Substitutions in a minibinder against a putative phage cell wall peptidase

The target is a putative phage cell wall peptidase of the NlpC/P60 family, from Alphaproteobacteria.

Target sequence: MRRGKRATAHVTARVQARVRALAEARRWIGTPYGHQASCLGAGCDCLGLIRGIWRTLYGQEAQTVPPYGPDVAGTPLAEALMAAVCAHFVEIDKDSPRPGDVLLFADRPGGTARHCAVLSQRDRIIHAYWRRSVVETALTPWWQRRLVAAFAFPDLPPAEPREEMTWPNLS

Starting binder sequence: MTIKDLIDEKKGRLMFNLKFLASGAEIDNFIEKMKKDLKKELDDVEDENEKEALKNLEKEIEELRKEVKELKKKQ

Structure prediction before any mutation:
């Protein structure tokens, strides 16, 4: 009995997180690209988009993001991206992502993640294009072959429940 | 694959690769390959609206090459 009720609560909370994450990602469309920035309407990079959505959902930065330079050697952004996502997000089956999930892409099939996007529809993604802006584009076969991981935003805290919820202090 | 999907794919590849290419020679080589492929696509397309879309992409590619080389030269 408690297991079934707990599982239903987690499914509902994850659906809510995905819905809110996608709605927020759509608000960011048109935000100009800015390296290491995360300011709605003023600037963001691919990680900055994810950070902005996180702040809206949870009210605070997930972690301090250390400075990273231009990706000339190809590693600093990838390390920061993977570290932040692995530390704070729920890994999901990359073959079954849902709208609102974060997709990580490598520069080549099987490579290290260097770009991230939010799945907006079955075949479309929202992401920050370097030197352009946040846009929604097709999730083409070129991107699909380079998809290396997928993550969901963690469950939102429950609304102020009273009668049905008996476990203490979820937050 | 529709022409719109093709354009989206080329834009994605363009922006992704140009971010990580280090030298002017690498940028030029990548851009020339993209332009060659685009020219082949143009030769096979008969619809005028689709031709115009591919020509606009070609113009955008060349403008972006200039912008990226200018930016990286100042670094």
């Amino acid at each position: 009995m408690r297991r079934g009720k707990r599982a239903t609560a987690h499914v509902t909370a994850r659906v809510q997180a995905r819905v809110r994450a996608l709605a927020e990602a759509r608000r960011w469309i048109g935000t100009p690209y800015g390296h290491q920035a995360s300011c709605l309407g003023a600037g963001c990079d691919c990680l900055g988009l994810i950070r902005g959505i996180w702040r809206t959902l949870y009210g605070q930065e997930a972690q301090t993001v250390p400075p990273y330079g231009p990706d000339v050697a190809g590693t600093p952004l990838a390390e920061a991206l993977m570290a932040a996502v692995c530390a704070h997000f729920v890994e999901i089956d990359k073959d079954s992502p849902r709208p609102g999930d974060v997709l990580l892409f490598a520069d080549r099939p099987g490579g290290t993640a260097r770009h991230c996007a939010v799945l907006s529809q079955r075949d479309r993604i929202i992401h920050a294009y370097w030197r352009r802006s946040v846009v929604e584009t097709a999730l083409t076969p070129w991107w699909q072959r380079r998809l290396v991981a997928a993550f969901a935003f963690p469950d939102l805290p429950p609304a102020e429940p009273r009668e049905e919820m008996t476990w203490p202090n979820l937050s | 694959m529709t022409i719109k999907d093709l354009i989206d794919e080329k834009k994605g590849r363009l922006m992704f690769n140009l971010k990580f290419l280090a030298s002017g020679a690498e940028i030029d080589n990548f851009i020339e390959k993209m332009k060659k492929d685009l020219k082949k696509e143009l030769d096979d397309v008969e619809d005028e609206n689709e031709k115009e879309a591919l020509k606009n992409l070609e113009k955008e590619i060349e403008e972006l090459r200039k912008e990226v080389k200018e930016l990286k030269k100042k670094q």

Every structure and binding effect described here was predicted by computation, not measured.

Candidate 1. Lys11→Glu + Lys19→Thr changed the binder's first helix, where Lys11 grazed target Tyr129 and Lys19 lay against target Trp130. The pair was predicted to diminish binding, so the starting design remained the parent, the design to beat. No reliable pose emerged, and neither substitution could be blamed alone.

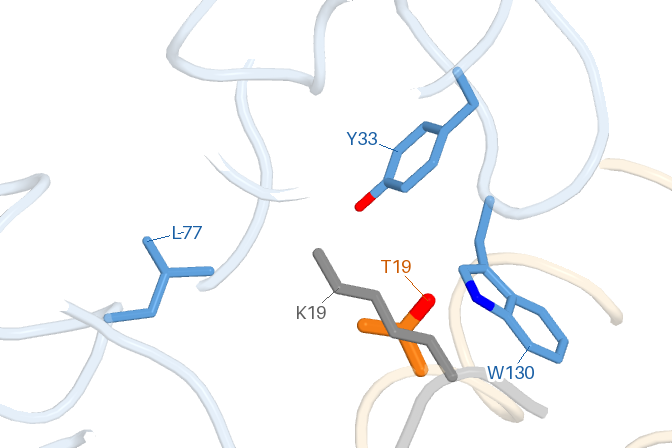
Lys19→Thr near target Tyr33, Leu77 and Trp130, with the old side chain gray, the new one orange and target residues blue. Only one of the repeated predictions is pictured each time, with dashes for its possible hydrogen bonds; the discussion ignores those that don't recur across predictions.

Candidate 2. Phe20→Leu + Glu67→Asp altered a first-helix ring resting on target Arg114 and a third-helix acid forming salt bridges with target Arg131 and Arg132. The candidate scored below the parent and was dropped. Its placement was uncertain; losing the flat ring, shortening the acid's reach, or both may have mattered.

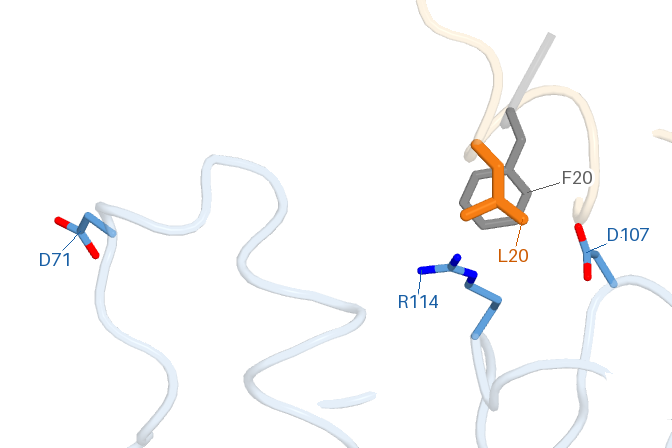
Phe20→Leu with target Asp71, Asp107 and Arg114.

Candidate 3. Thr2→Ser affected a loop residue with no lasting target contact. It scored level with the parent, which was retained. Ser2 also stayed clear of the target. Contacts appeared elsewhere, from binder Asp8 to the backbone of target Ala138 and from binder Glu63 and Leu64 to target Arg132, without evident benefit.

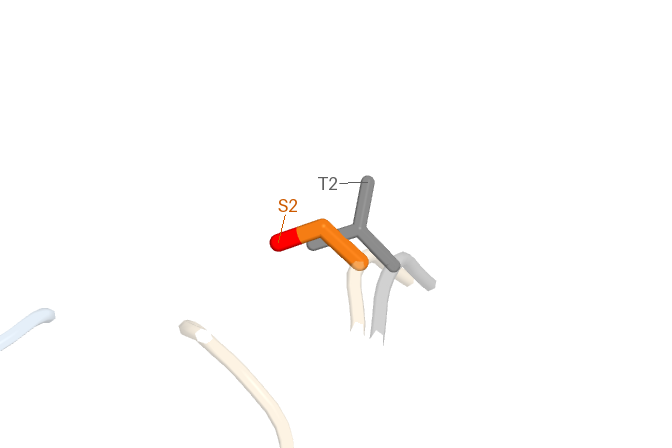
Thr2→Ser, with no target residue close enough to draw.

Candidate 4. Gly12→Ala added a methyl group where the first helix only brushed target Tyr129 and Trp143. This was predicted to boost binding, and the candidate became the parent. Ala12 packed against Tyr129, while binder Glu9 gained contact with target Ala138 and hydrogen bonds to target Thr140 and Trp143. The methyl probably filled a small gap, and alanine also favors a helix more than glycine does.

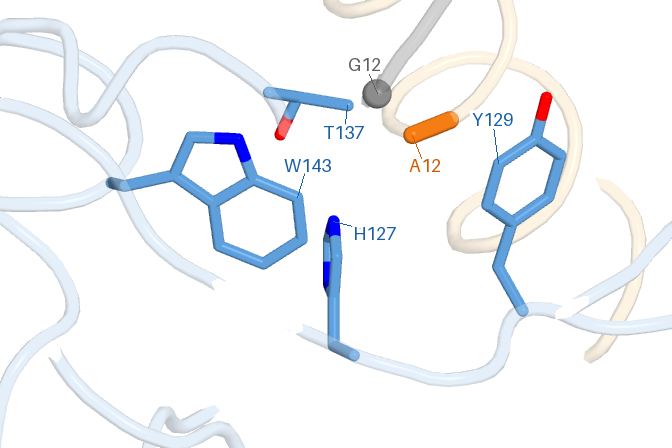
Gly12→Ala with target His127, Tyr129, Thr137 and Trp143.

Candidate 5. Lys19→Glu reversed the charge of a side chain lying against target Val72 and Trp130. The candidate scored far below the parent and was discarded. It had no trustworthy pose. Lysine's long carbon chain and positive tip can suit a tryptophan ring, which glutamate probably matched poorly.

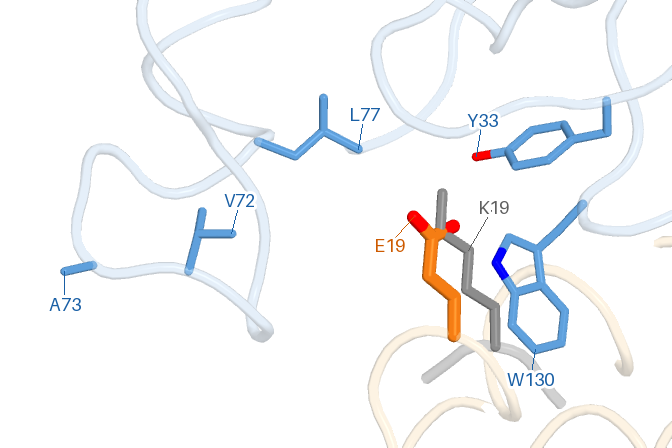
Lys19→Glu with target Tyr33, Val72, Ala73, Leu77 and Trp130.

Candidate 6. Arg13→Gln replaced a first-helix residue that leaned on target Trp142. Predicted binding diminished, and the parent stood. The complex could not be modelled with confidence, so there were no contacts to explain the decline.

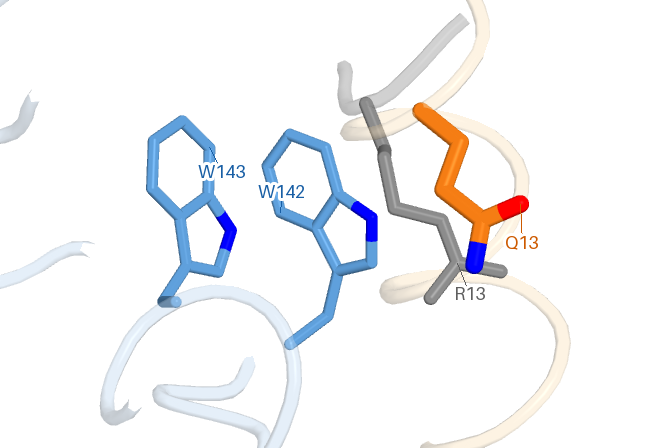
Arg13→Gln with target Trp142 and Trp143.

Candidate 7. Glu9→Leu exchanged a first-helix acid that touched target Ala138 and hydrogen-bonded to target Thr140 and Trp143. It was predicted to diminish binding sharply and was not kept. No dependable pose was found. Leucine's side chain cannot accept hydrogen bonds, so it likely left those polar groups without a partner.

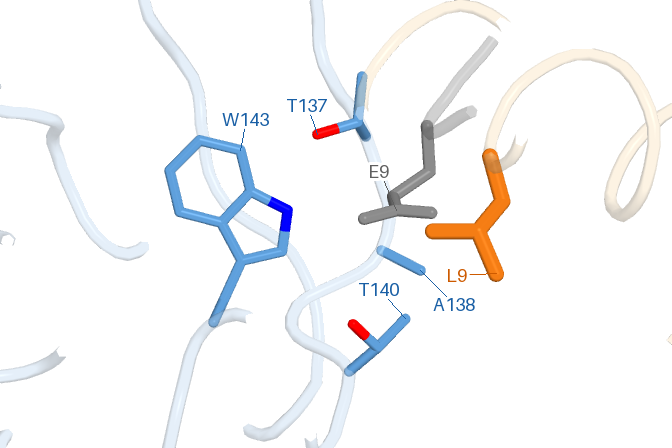
Glu9→Leu with target Thr137, Ala138, Thr140 and Trp143.

Candidate 8. Asn17→Ile changed a polar first-helix residue beside target Trp142. Scoring above the parent, this candidate took its place. Ile17 kept the Trp142 contact and also reached target Asp107. A branched hydrocarbon probably covered the tryptophan better than the small amide had.

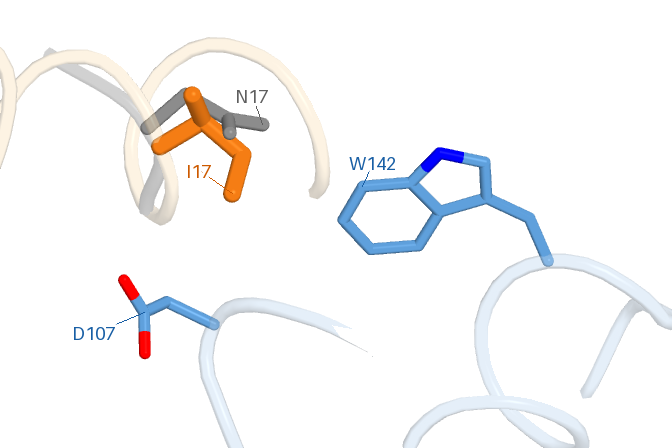
Asn17→Ile with target Asp107 and Trp142.

Candidate 9. Arg13→Gln was tried with Ile17 now in place and Arg13 still against target Trp142. The candidate fell far below the parent and was set aside. Gln13 both touched Trp142 and hydrogen-bonded to it, so the contacts did not account for the loss.

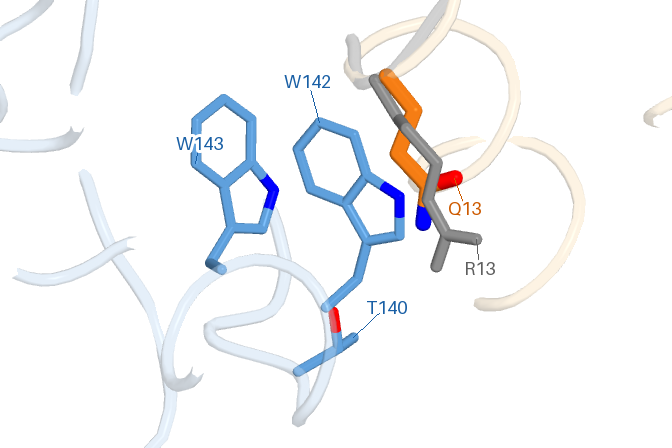
Arg13→Gln with target Thr140, Trp142 and Trp143.

Candidate 10. Phe16→Thr replaced a first-helix ring nestled among target Ala106, Asp107, Arg114, His115, Trp142 and Trp143. Predicted binding diminished steeply, leaving the parent unchanged. The binder had no well-defined placement. Threonine was probably too small and polar to fill this pocket.

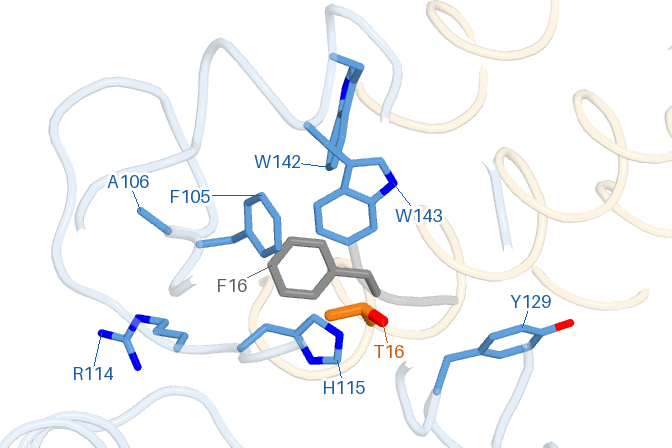
Phe16→Thr with target Phe105, Ala106, Arg114, His115, Tyr129, Trp142 and Trp143.

Candidate 11. Phe16→Lys put a long, charged side chain in place of the same pocket-filling ring. It scored far below the parent and was rejected, again without a reliable pose. Length apparently could not replace a broad nonpolar surface, and burying a positive charge near target Arg114 may have added to the cost.

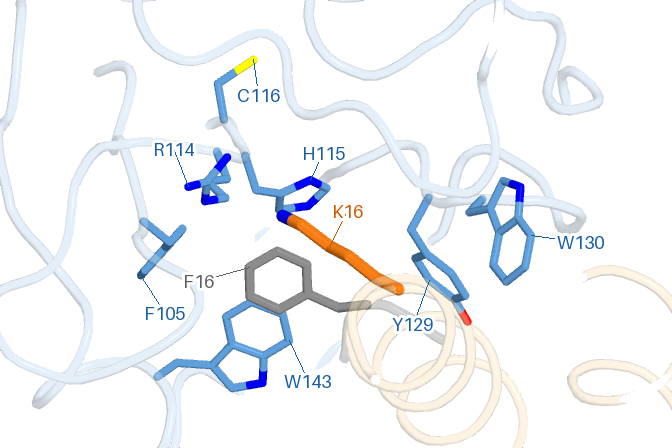
Phe16→Lys, laid onto the parent's pose, with target Phe105, Arg114, His115, Tyr129, Trp130 and Trp143.

Candidate 12. Ala12→Phe + Lys19→Ser enlarged the residue against target Tyr129 and shortened the one against target Trp130. Together they were predicted to diminish binding greatly, and neither was kept. The pose was unresolved. Crowding at position 12 and lost packing at 19 were both plausible but could not be separated.

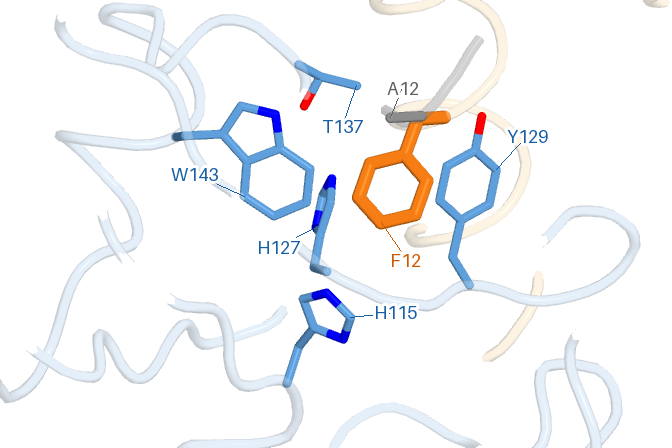
Ala12→Phe with target His115, His127, Tyr129, Thr137 and Trp143.

Candidate 13. Ala12→Arg changed only the small residue facing target Tyr129. This candidate scored far below the parent, so alanine stayed. No convincing pose formed. The helix likely sat too close to the target here to admit a bulky, charged side chain.

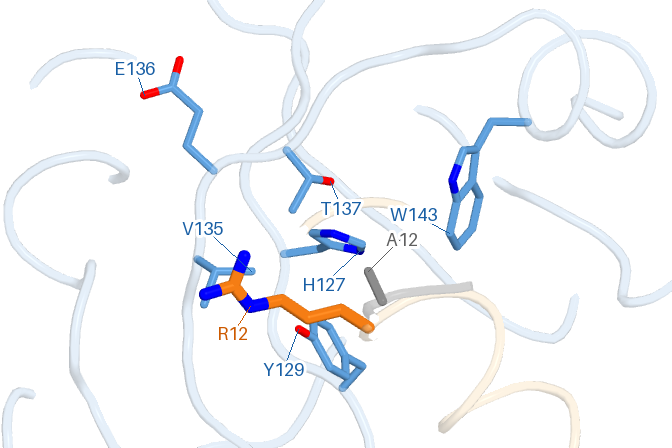
Ala12→Arg, laid onto the parent's pose, with target His127, Tyr129, Thr137 and Trp143.

Candidate 14. Glu9→Asp shortened the acid that contacted target Ala138 and hydrogen-bonded to target Thr140 and Trp143. The substitution was predicted to boost binding and was carried into a new parent. Asp9 gave up Ala138 but kept the hydrogen bonds, and binder Glu67 now packed against target Arg131. A shorter, less flexible acid may have made the same bonds at a lower cost in lost motion.

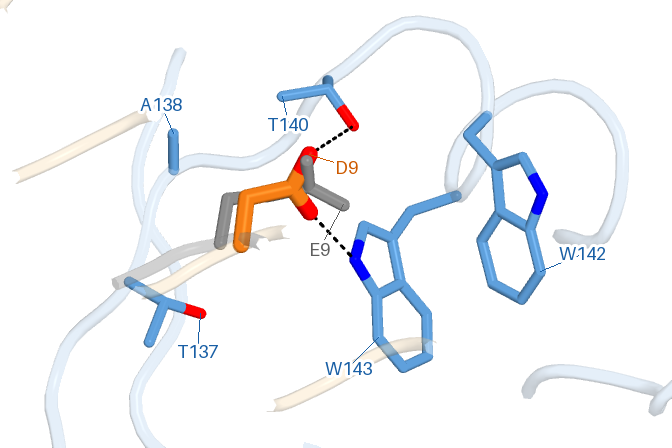
Glu9→Asp with target Thr137, Ala138, Thr140, Trp142 and Trp143.

Candidate 15. Arg13→Gln was made in the Asp9 parent, where Arg13 again rested on target Trp142. Predicted binding was essentially unchanged, and arginine was retained. Gln13 hydrogen-bonded to Trp142 and packed against both it and target Trp143. The cost of this substitution seemed to depend on its surroundings, perhaps including residue 9, a helical turn away.

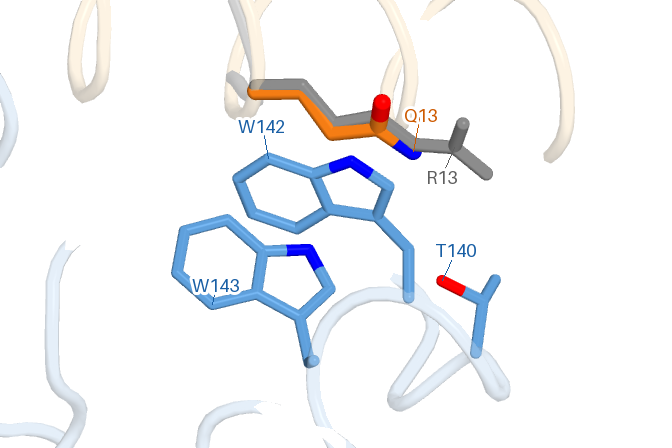
Arg13→Gln in the Asp9 design, with target Thr140, Trp142 and Trp143.

Candidate 16. Ala22→Thr + Val68→Met changed a loop residue with no persistent target contact and a third-helix residue against target Trp130. The pair scored above the parent and was adopted. Thr22 remained off the interface and Met68 stayed on Trp130. Binder Arg13 gained target Trp143, while binder Glu67 lost its packing against target Arg131. Flexible methionine may have fitted the ring better, but neither substitution was tested alone.

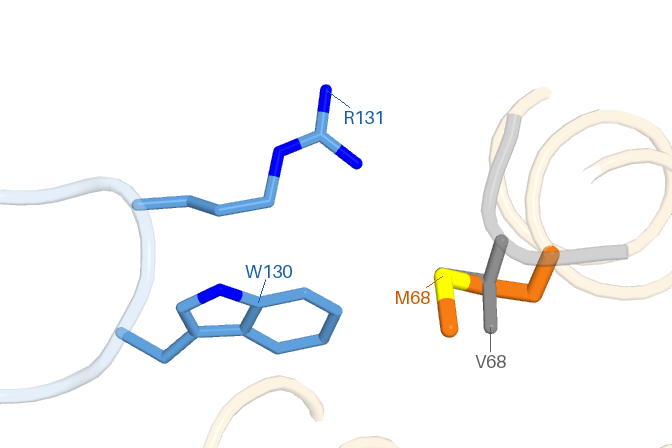
Val68→Met with target Trp130 and Arg131.

Candidate 17. Ile17→Leu moved the branch point of the side chain touching target Asp107 and Trp142. It was predicted to diminish binding, so isoleucine stayed. Leu17 kept both neighbors, but binder Arg13 lost target Trp143, and binder Lys19 lost a hydrogen bond to target Tyr33. The altered shape may have shifted how the helix sat.

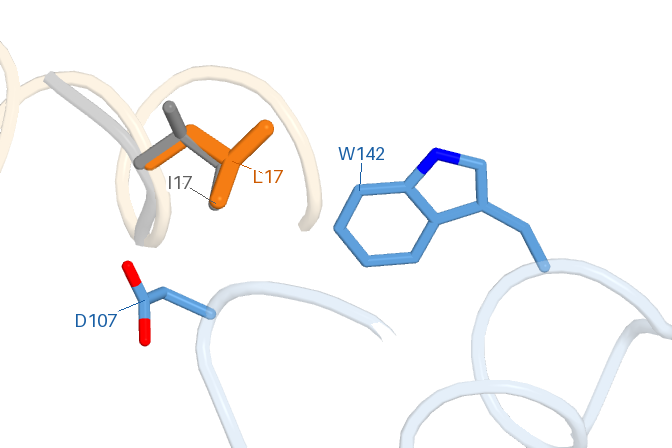
Ile17→Leu with target Asp107 and Trp142.

Candidate 18. Leu18→Tyr placed a ring at a first-helix position that only skimmed target Trp130. The candidate scored below the parent and was not taken forward. Tyr18 did pack against Trp130, but binder Lys19 and Met68 lost that contact, and binder Arg13 lost target Trp143. The tyrosine probably displaced more useful packing than it supplied.

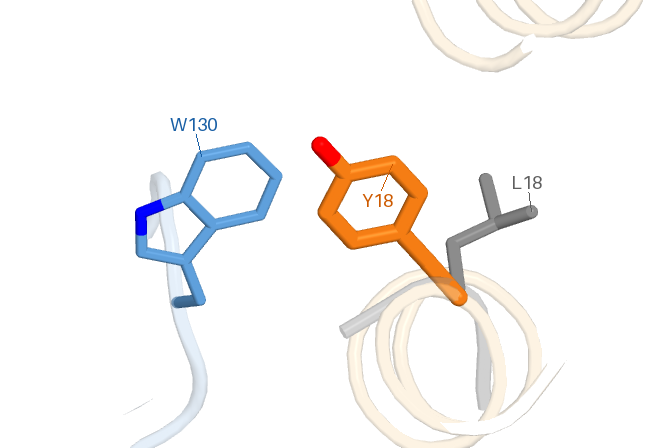
Leu18→Tyr with target Trp130.

The best design overall was candidate 16, carrying Glu9→Asp + Gly12→Ala + Asn17→Ile + Ala22→Thr + Val68→Met. It scored far above the starting binder, and its interface was modelled with confidence.

Final binder sequence: MTIKDLIDDKKARLMFILKFLTSGAEIDNFIEKMKKDLKKELDDVEDENEKEALKNLEKEIEELRKEMKELKKKQ

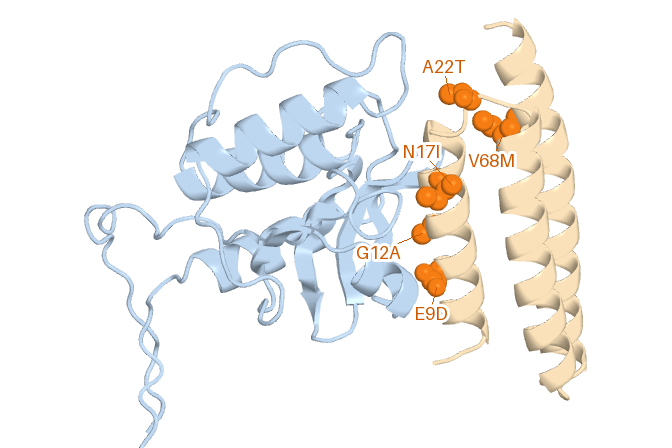
The whole final complex, with the target pale blue, the binder pale orange and side chains that differ from the start as orange spheres.

Against this target, the predictions favored a close-fitting first helix with aromatic Phe16 in the pocket bordered by target His115, Trp142 and Trp143. They favored a short acid at binder position 9 to hydrogen-bond with target Thr140 and Trp143, alanine at 12 against target Tyr129, and isoleucine at 17 against target Asp107 and Trp142. Arginine at 13, beside the same tryptophans, was the safer choice, since glutamine matched it in only one parent.

Target Trp130 was covered by binder Met15, Lys19 and Met68, with Lys19 also hydrogen-bonding to target Tyr33. Binder Phe20 lay against target Asp107 and Arg114, and binder Asp5 and Glu67 formed salt bridges with target Arg124 and Arg131, respectively. Of these binder positions, only 19 was tested alone.

The predictions disfavored a nonpolar residue at binder position 9, bulk at 12, small polar or charged residues at 16, leucine at 17, tyrosine at 18 and a negative charge at 19. An added contact did not by itself improve predicted binding, particularly when neighboring residues lost theirs.